# Refining a nanobody against a bacterial DUF3781 protein

The target is a bacterial DUF3781 domain-containing protein, and the sequence used here may be just one domain of it.

Target sequence: MNADHELLKNLDRLHTTELGIKRIKRNLSLDTDNVVDWCKTEINSANAVIIRNGKNWYVNVDNCIITINAYSYTIITAHKEN

Starting nanobody: QVQLVESGGGSVQAGGSLRLSCAASGRTSGILAIAWFRQAPGKERENVAVILWKDGTTYYAESVKGRFTISRDNAKNTVYLQMNSLKPEDTAVYYCAALVPLGDDGDENDVEFYWGQGTQVTVSS

Backbone model:
Amino acid sequence: MNADHELLKNLDRLHTTELGIKRIKRNLSLDTDNVVDWCKTEINSANAVIIRNGKNWYVNVDNCIITINAYSYTIITAHKEN
Amino acid sequence: QVQLVESGGGSVQAGGSLRLSCAASGRTSGILAIAWFRQAPGKERENVAVILWKDGTTYYAESVKGRFTISRDNAKNTVYLQMNSLKPEDTAVYYCAALVPLGDDGDENDVEFYWGQGTQVTVSS
């Protein structure tokens, strides 16, 4: 809750690696390589649930889970809910 | 797989109290956090309170600070939400959610959310 304000205020800082782009695109079956913008849109959704635990934020939204390092703002991975 | 069951909902007059329970079962040894959320008709779901499993740190929505308390019973894998000084705007379905690593290796980068079915809280004026 306090952490979700921090993430939402800093979405511009989100980024990922080349391997992260490939992994997220594959895991979510996305049609775009612009996975960072896709994630920003989802995280900014009114339905997004955000929990900070340890070094990461965890976002549950639209049957997806997005994991973000809270210090570097790196999108580590994302996957569909089981 | 983690299963969550909420209980303790009901109707109460403004100023009253209720205690919600969230009982976790299944693969509970890896739980990272349990949180309470609520959703009123026509409104977006909102985070109410979170308890982190490892160190017991708690977080609250500003709208409930000082009135609600989240706690856990370590022996029973159960989390409680004590709701005092209830107001009509607290009327909602309350859900608990658990954040759990997907694999047996405990990798905190790869997690799942498990949700309960919800329990209704109605606060009348």

The site lies mostly on beta strands, where target Val49, Ile51, Tyr58 and Ile65 offer nonpolar surface among polar neighbours such as Asn56, Asn60 and His79. The nanobody meets it mainly through CDR3, its third binding loop, with help from the framework. Numbering is sequential along each chain and follows no antibody scheme.

Each step changes the baseline, the best design so far. All structures and binding effects are computed, and none has been tested experimentally.

## Step 1: Y59I/E108I

Problem: What does isoleucine do at these two positions, one in CDR2 and one in CDR3?

Solution: Y59I/E108I scores far below the baseline. Binder Tyr59 only grazes the target's N-terminus, while Glu108 hydrogen-bonds through its backbone to target Tyr58. Isoleucine could keep such a bond in principle, but the variant cannot be placed reliably, so the cause stays open.

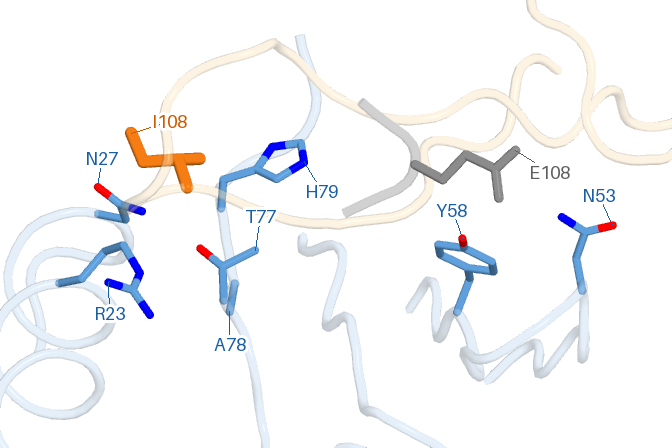
E108I near target Tyr58, Thr77 and His79, with the old side chain gray, the new one orange and target residues blue. Each close-up shows one of several predicted models, with close polar atoms joined by dashes; the text counts only contacts that most of the models share.

## Step 2: L99F/F113K

Problem: What happens when CDR3 gains a ring at 99 and trades the one at 113 for a positive charge?

Solution: L99F/F113K is predicted to be neutral and is not kept. In the baseline, binder Leu99 rests on target Tyr58, and Phe113 spans target Ile51, Tyr58, Val59, Asn60 and Ile65. In the variant's shifted pose, Phe99 covers target Val49, Ile51 and Asn60, while Lys113 hydrogen-bonds to target Asn60 and the Asp62 backbone and forms a salt bridge with Glu81. Losses elsewhere, including binder Val111's backbone bond to target His79, may cancel these additions.

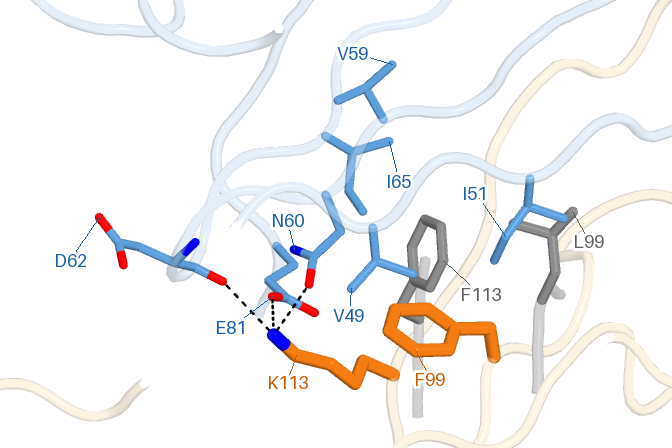
L99F/F113K among target Val49, Ile51, Asn60, Asp62 and Glu81.

## Step 3: D55G/L102I/E108P/E112T

Problem: How does the binder respond to shedding three acids and swapping a leucine for its isomer?

Solution: D55G/L102I/E108P/E112T brings a large predicted loss and no dependable pose. Binder Asp55 and Leu102 have little or no contact, while Glu112 bonds to the backbone of target Asn82. Proline restricts the backbone and lacks an amide hydrogen, so it might disturb position 108's bond to target Tyr58, though its effect is not isolated.

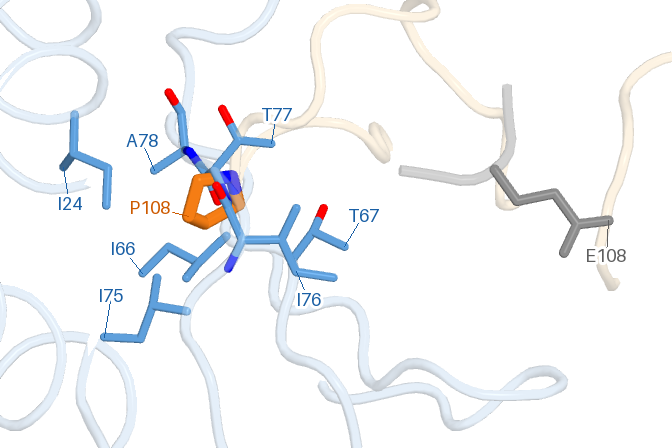
E108P near target Thr67, Ile76 and Thr77.

## Step 4: L52E/Y59V/L102Y/V111T

Problem: What follows from making binder positions 52, 102 and 111 more polar while shrinking 59?

Solution: Predicted affinity is much lower with L52E/Y59V/L102Y/V111T, and the docking is uncertain. Of the four original residues, only Val111 is firmly engaged, lying against target Tyr58 and bonding through its backbone to His79. Threonine's hydroxyl may suit that ring contact poorly, but the other changes could share the blame.

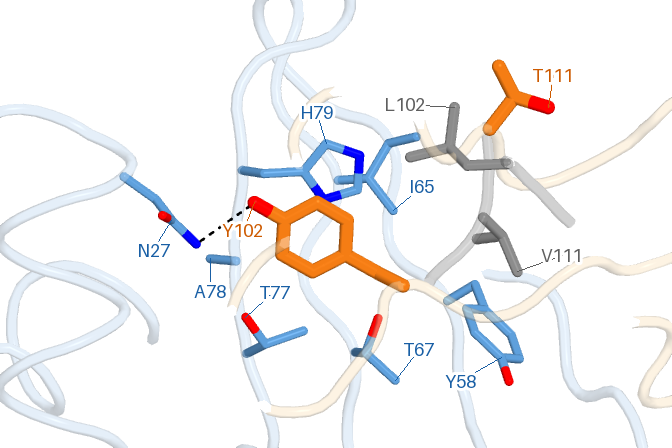
V111T and L102Y with target Tyr58, Ile65, Thr67 and His79.

## Step 5: L32F/L102M

Problem: How do phenylalanine and methionine compare with leucines in CDR1 and CDR3?

Solution: L32F/L102M is predicted to bind far worse. Binder Leu32 only brushes target Asn53 and Tyr58, as Leu102 does target His79 and Asn82. The variant has no trustworthy pose, and these light contacts do not explain the drop.

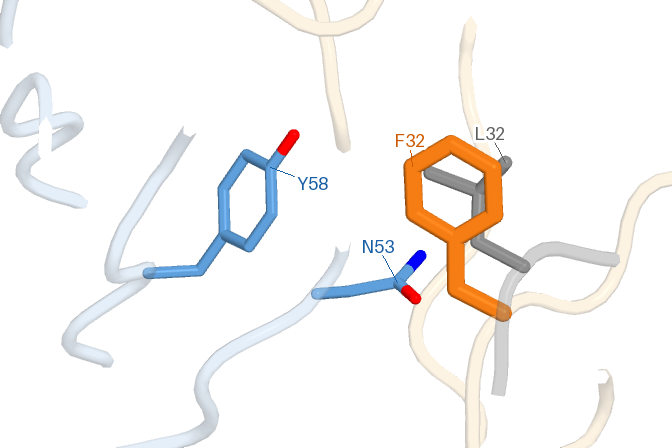
L32F beside target Asn53 and Tyr58.

## Step 6: Y59L/L99V/V111I/F113Y

Problem: What do three conservative CDR3 swaps do alongside leucine at 59?

Solution: Y59L/L99V/V111I/F113Y is predicted to be strongly deleterious, leaving no clear binding mode. In the baseline, binder Leu99, Val111 and Phe113 all press against target Tyr58. Shortening one, lengthening another and adding a hydroxyl to the third may spoil their shared fit.

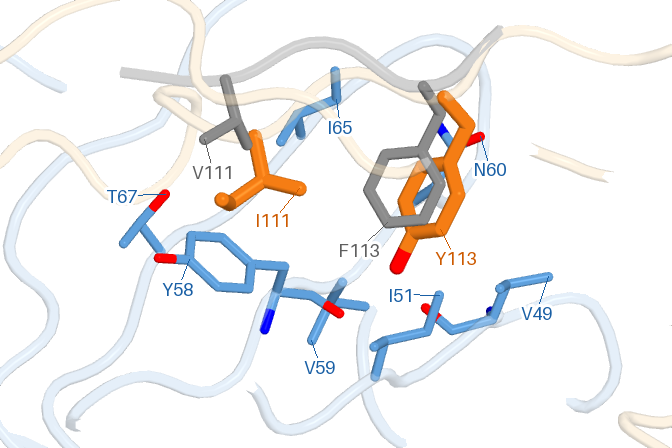
F113Y and V111I with target Ile51, Tyr58, Asn60 and Ile65.

## Step 7: L52M/Y59A/E108D/V111A

Problem: What if three side chains get shorter and binder Leu52 becomes methionine?

Solution: L52M/Y59A/E108D/V111A scores far below the baseline and cannot be docked with confidence. Alanine lacks the branches that binder Val111 offers to target Tyr58, so lost packing is one plausible contributor.

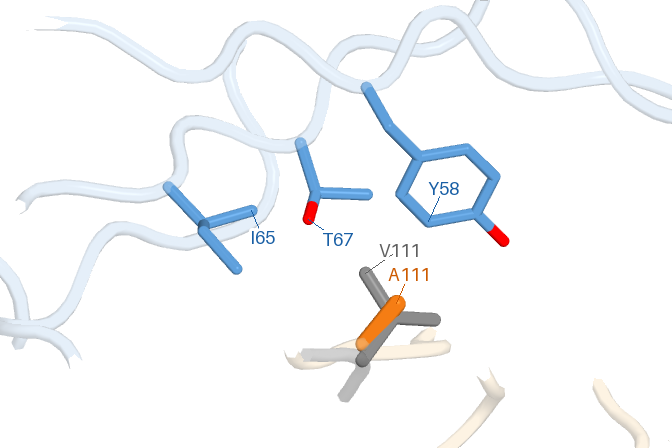
V111A near target Tyr58, Ile65 and Thr67.

## Step 8: L32F/L52G

Problem: What comes of adding a ring in CDR1 and removing a side chain in CDR2?

Solution: Predicted affinity is about unchanged with L32F/L52G, so the baseline stays. Both positions skim target Asn53 before and after. Binder Ala33 and Ala35 gain packing on target Asn53 and Ile51 respectively, while Glu112 loses its packing on target Glu81. Phe32, also present in step 5, thus seems tolerable in some combinations.

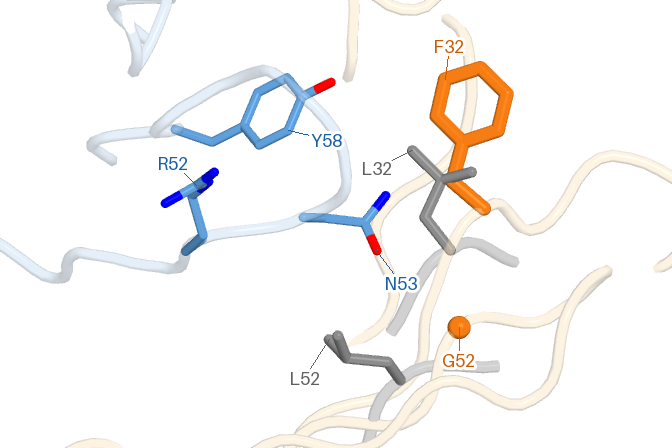
L32F/L52G beside target Arg52, Asn53 and Tyr58.

## Step 9: L52M/E112L

Problem: How does a nonpolar residue at binder position 112 fare, paired with methionine at 52?

Solution: L52M/E112L is a predicted loss. Met52 settles against target Asn53, and Leu112 against target Ile65 and Glu81. The acid near target Glu81 is gone, but so is its hydrogen bond to the Asn82 backbone, which hints that this spot prefers a polar partner.

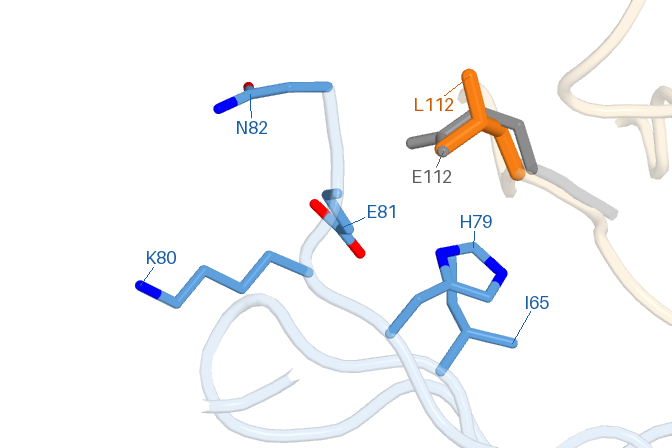
E112L with target Ile65, Glu81 and Asn82.

## Step 10: L52E/L99K

Problem: What happens when two binder leucines become charged?

Solution: L52E/L99K is predicted to bind much worse, with no reliable placement. Leu52 is peripheral, but Leu99 lies on target Tyr58. Burying lysine there could mean stripping water from a charge without compensation, although Glu52 may also contribute.

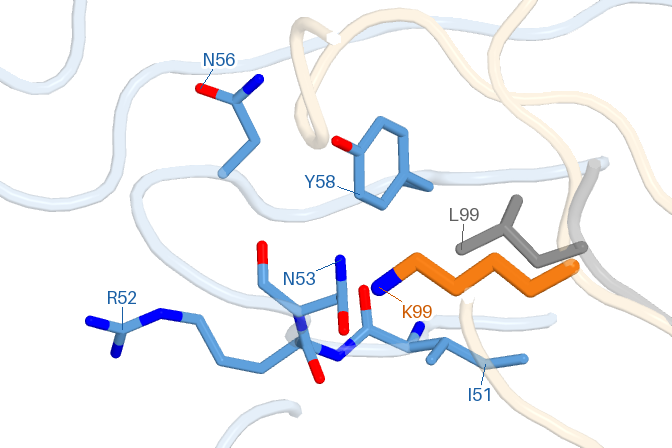
L99K near target Ile51, Asn53 and Tyr58.

## Step 11: E108P/F113M

Problem: How does CDR3 take a rigid proline together with a flexible methionine?

Solution: A large predicted loss follows E108P/F113M, and the pose is unresolved. The changes affect both the backbone that bonds to target Tyr58 and the ring that spans target Ile51 and Ile65. This pair alone cannot tell us which matters more.

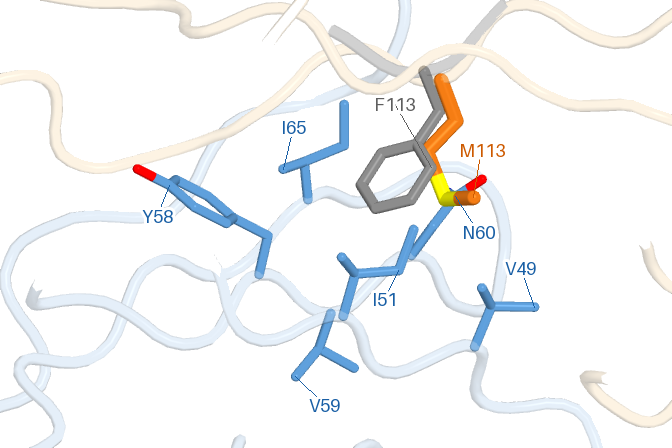
F113M among target Ile51, Tyr58, Asn60 and Ile65.

## Step 12: L102I/D110N/E112T/F113M

Problem: What does Met113 do in the company of Ile102 and two neutral replacements for CDR3 acids?

Solution: L102I/D110N/E112T/F113M is a predicted gain and becomes the baseline. Binder positions 102 and 110 still only graze target His79. Thr112 removes the like-charge pairing with target Glu81 and hydrogen-bonds to that residue's backbone, in place of the old bond to Asn82. Met113 lies against target Ile65 and Glu81, and binder Glu108 adds a backbone bond to target Asn56.

Relieving repulsion while keeping a hydrogen bond is a plausible reason, though no change is isolated. Ile102, Thr112 and Met113 each appear in step 3 or 11, which casts suspicion on the Pro108 those variants share.

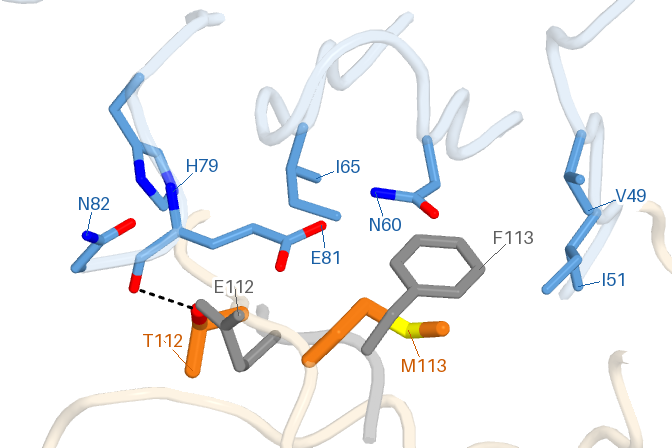
F113M and E112T with target Ile65, His79, Glu81 and Asn82.

## Step 13: I34V/D104P

Problem: What is the effect of a smaller CDR1 residue and a proline earlier in CDR3?

Solution: I34V/D104P scores above the baseline and is carried forward. Neither position makes lasting contact with the target before or after, so contacts do not explain the gain. Proline might steady the loop, or valine might adjust packing within the nanobody.

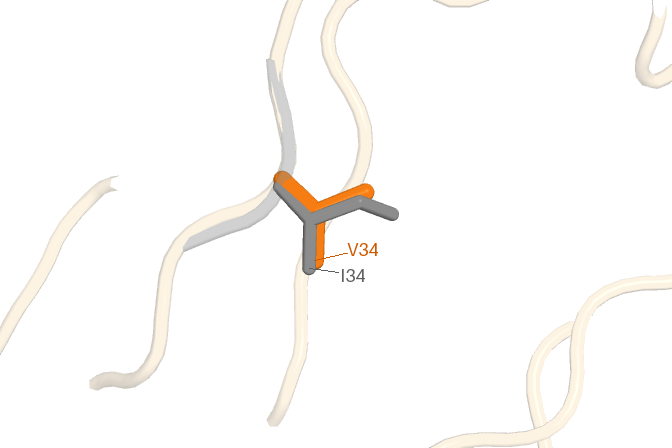
I34V, with no target residue close enough to draw.

## Step 14: L32A/L52I/E108A/V111E

Problem: What if an acid moves from binder position 108 to 111 while two leucines change?

Solution: L32A/L52I/E108A/V111E has far lower predicted affinity. In the baseline, binder Leu32, Glu108 and Val111 all engage target Tyr58, and none of their replacements does. The nanobody adopts a different pose, with Ile52 on target His15 and Glu111 on target Lys55, suggesting that the grip on Tyr58 helps set its orientation.

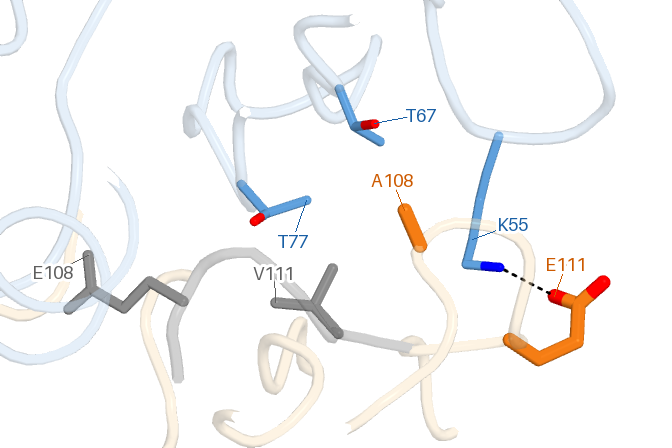
V111E and E108A with target Lys55, Thr67 and Thr77.

## Step 15: S29F/V100A

Problem: How does more bulk in CDR1 combine with less in CDR3?

Solution: S29F/V100A is predicted to be beneficial and joins the baseline. Neither the old nor the new residues hold a steady contact with the target, but binder Ala33 now meets target Ile51. The effect may be indirect, through loop shape.

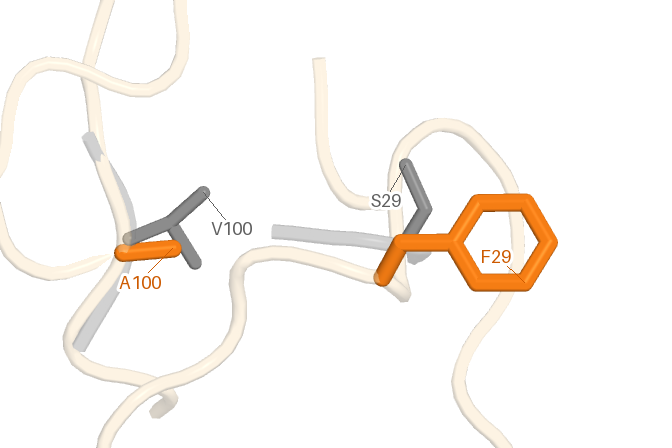
S29F/V100A, with no target residue near enough to show.

## Step 16: L32I/N109I

Problem: What does isoleucine do in place of a CDR1 leucine and a CDR3 asparagine?

Solution: L32I/N109I scores about level with the baseline and is set aside. Ile32 keeps target Tyr58 and also reaches Asn53. Position 109 stays on target Ile76 but exchanges a hydrogen bond to Asn56 for a backbone bond to Thr67, apparently an even trade overall.

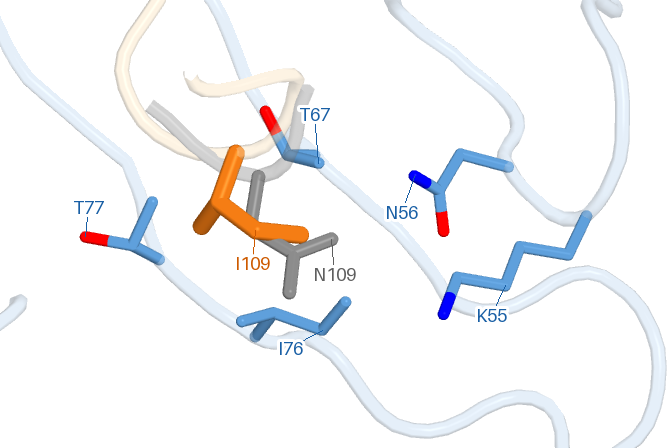
N109I near target Asn56, Thr67 and Ile76.

## Step 17: P104D/N109D/T112E/M113F

Problem: What happens if three starting residues return and binder Asn109 becomes aspartate?

Solution: P104D/N109D/T112E/M113F is predicted to bind far worse. Asp109 gains a salt bridge to target Lys55, Glu112 bonds to target His79 and the Asn82 backbone, and Phe113 reaches target Ile51. However, Glu112 again sits near the like charge of target Glu81, and binder Ala33 loses target Ile51. Repulsion and the removal of Pro104 may outweigh the new contacts.

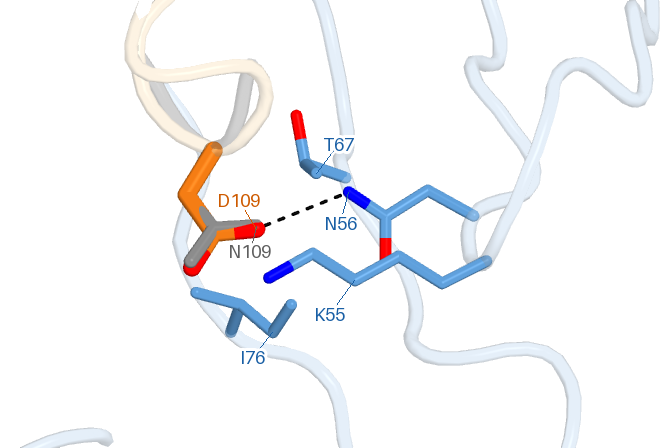
N109D beside target Lys55, Asn56 and Ile76.

## Step 18: L32M/A33H/V50A/M113Y

Problem: How do polar rings at binder positions 33 and 113 fare with Met32 and Ala50?

Solution: L32M/A33H/V50A/M113Y scores below the baseline. Met32 and His33 add contacts with target Asn53, but Ala50 hardly reaches target Ile51, which valine covers. Tyr113 keeps target Asn60 and Ile65 while losing Glu81, and binder Thr112 loses its bond there too. Those losses may count for more than the additions.

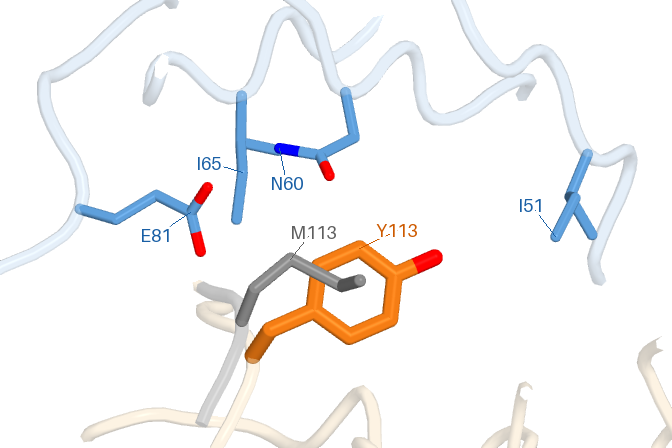
M113Y with target Ile51, Asn60, Ile65 and Glu81.

## Step 19: L32Y/M113F

Problem: What do aromatic side chains do at binder positions 32 and 113?

Solution: L32Y/M113F gives a large predicted loss. The pose shifts, and Tyr32 only brushes target Tyr58, where leucine sits snugly. Phe113 trades target Ile65 and Glu81 for Ile51, and binder Thr112 again loses its bond to the Glu81 backbone. Methionine may fit this baseline better than a ring, although Tyr32 could also be responsible.

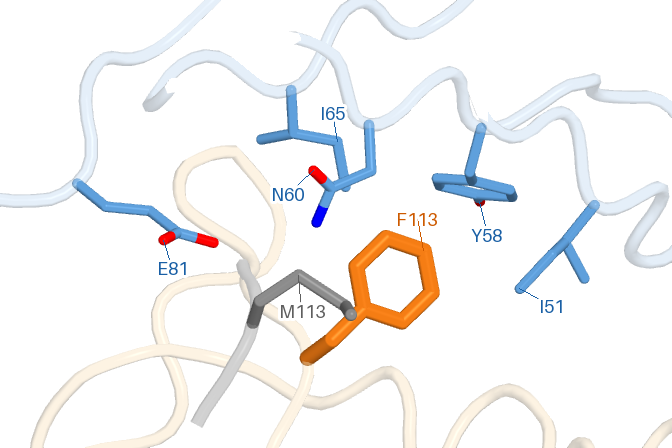
M113F among target Ile51, Asn60, Ile65 and Glu81.

## The final design: S29F/I34V/V100A/L102I/D104P/D110N/E112T/F113M

The best design carries the changes from steps 12, 13 and 15. It scores far above the starting nanobody, and its interface is modelled with confidence.

Final sequence: QVQLVESGGGSVQAGGSLRLSCAASGRTFGILAVAWFRQAPGKERENVAVILWKDGTTYYAESVKGRFTISRDNAKNTVYLQMNSLKPEDTAVYYCAALAPIGPDGDENNVTMYWGQGTQVTVSS

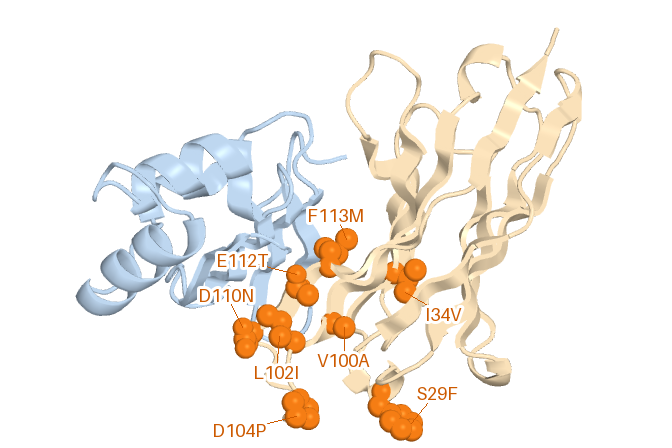
The whole final complex, with the target pale blue, the binder pale orange and side chains that differ from the start as orange spheres.

## What this target wants

The predictions favor medium-sized nonpolar side chains around target Tyr58, supplied by binder Leu32, Leu99 and Val111. Binder Ala33, Val50 and Leu99 cover target Ile51, and framework Phe37 covers target Val49. Hydrogen bonds hold CDR3 alongside: the backbone of binder Glu108 reaches target Asn56 and Tyr58, and that of Val111 reaches target His79. Binder Asn109 touches target Asn56 and Ile76, though isoleucine seems tolerated there.

Near target Glu81, the favored combination is a small, neutral hydrogen-bonding residue at binder position 112 and a flexible methionine at 113, with framework Trp115 adding a hydrogen bond. Loop positions away from the interface also deserve attention, since two of the predicted gains arise there.

The predictions argue against charges at binder positions 99 and 111, proline at 108, and returning an acid to 112 or a ring to 113. Each was tested alongside other changes, so these cautions are inferences from combinations.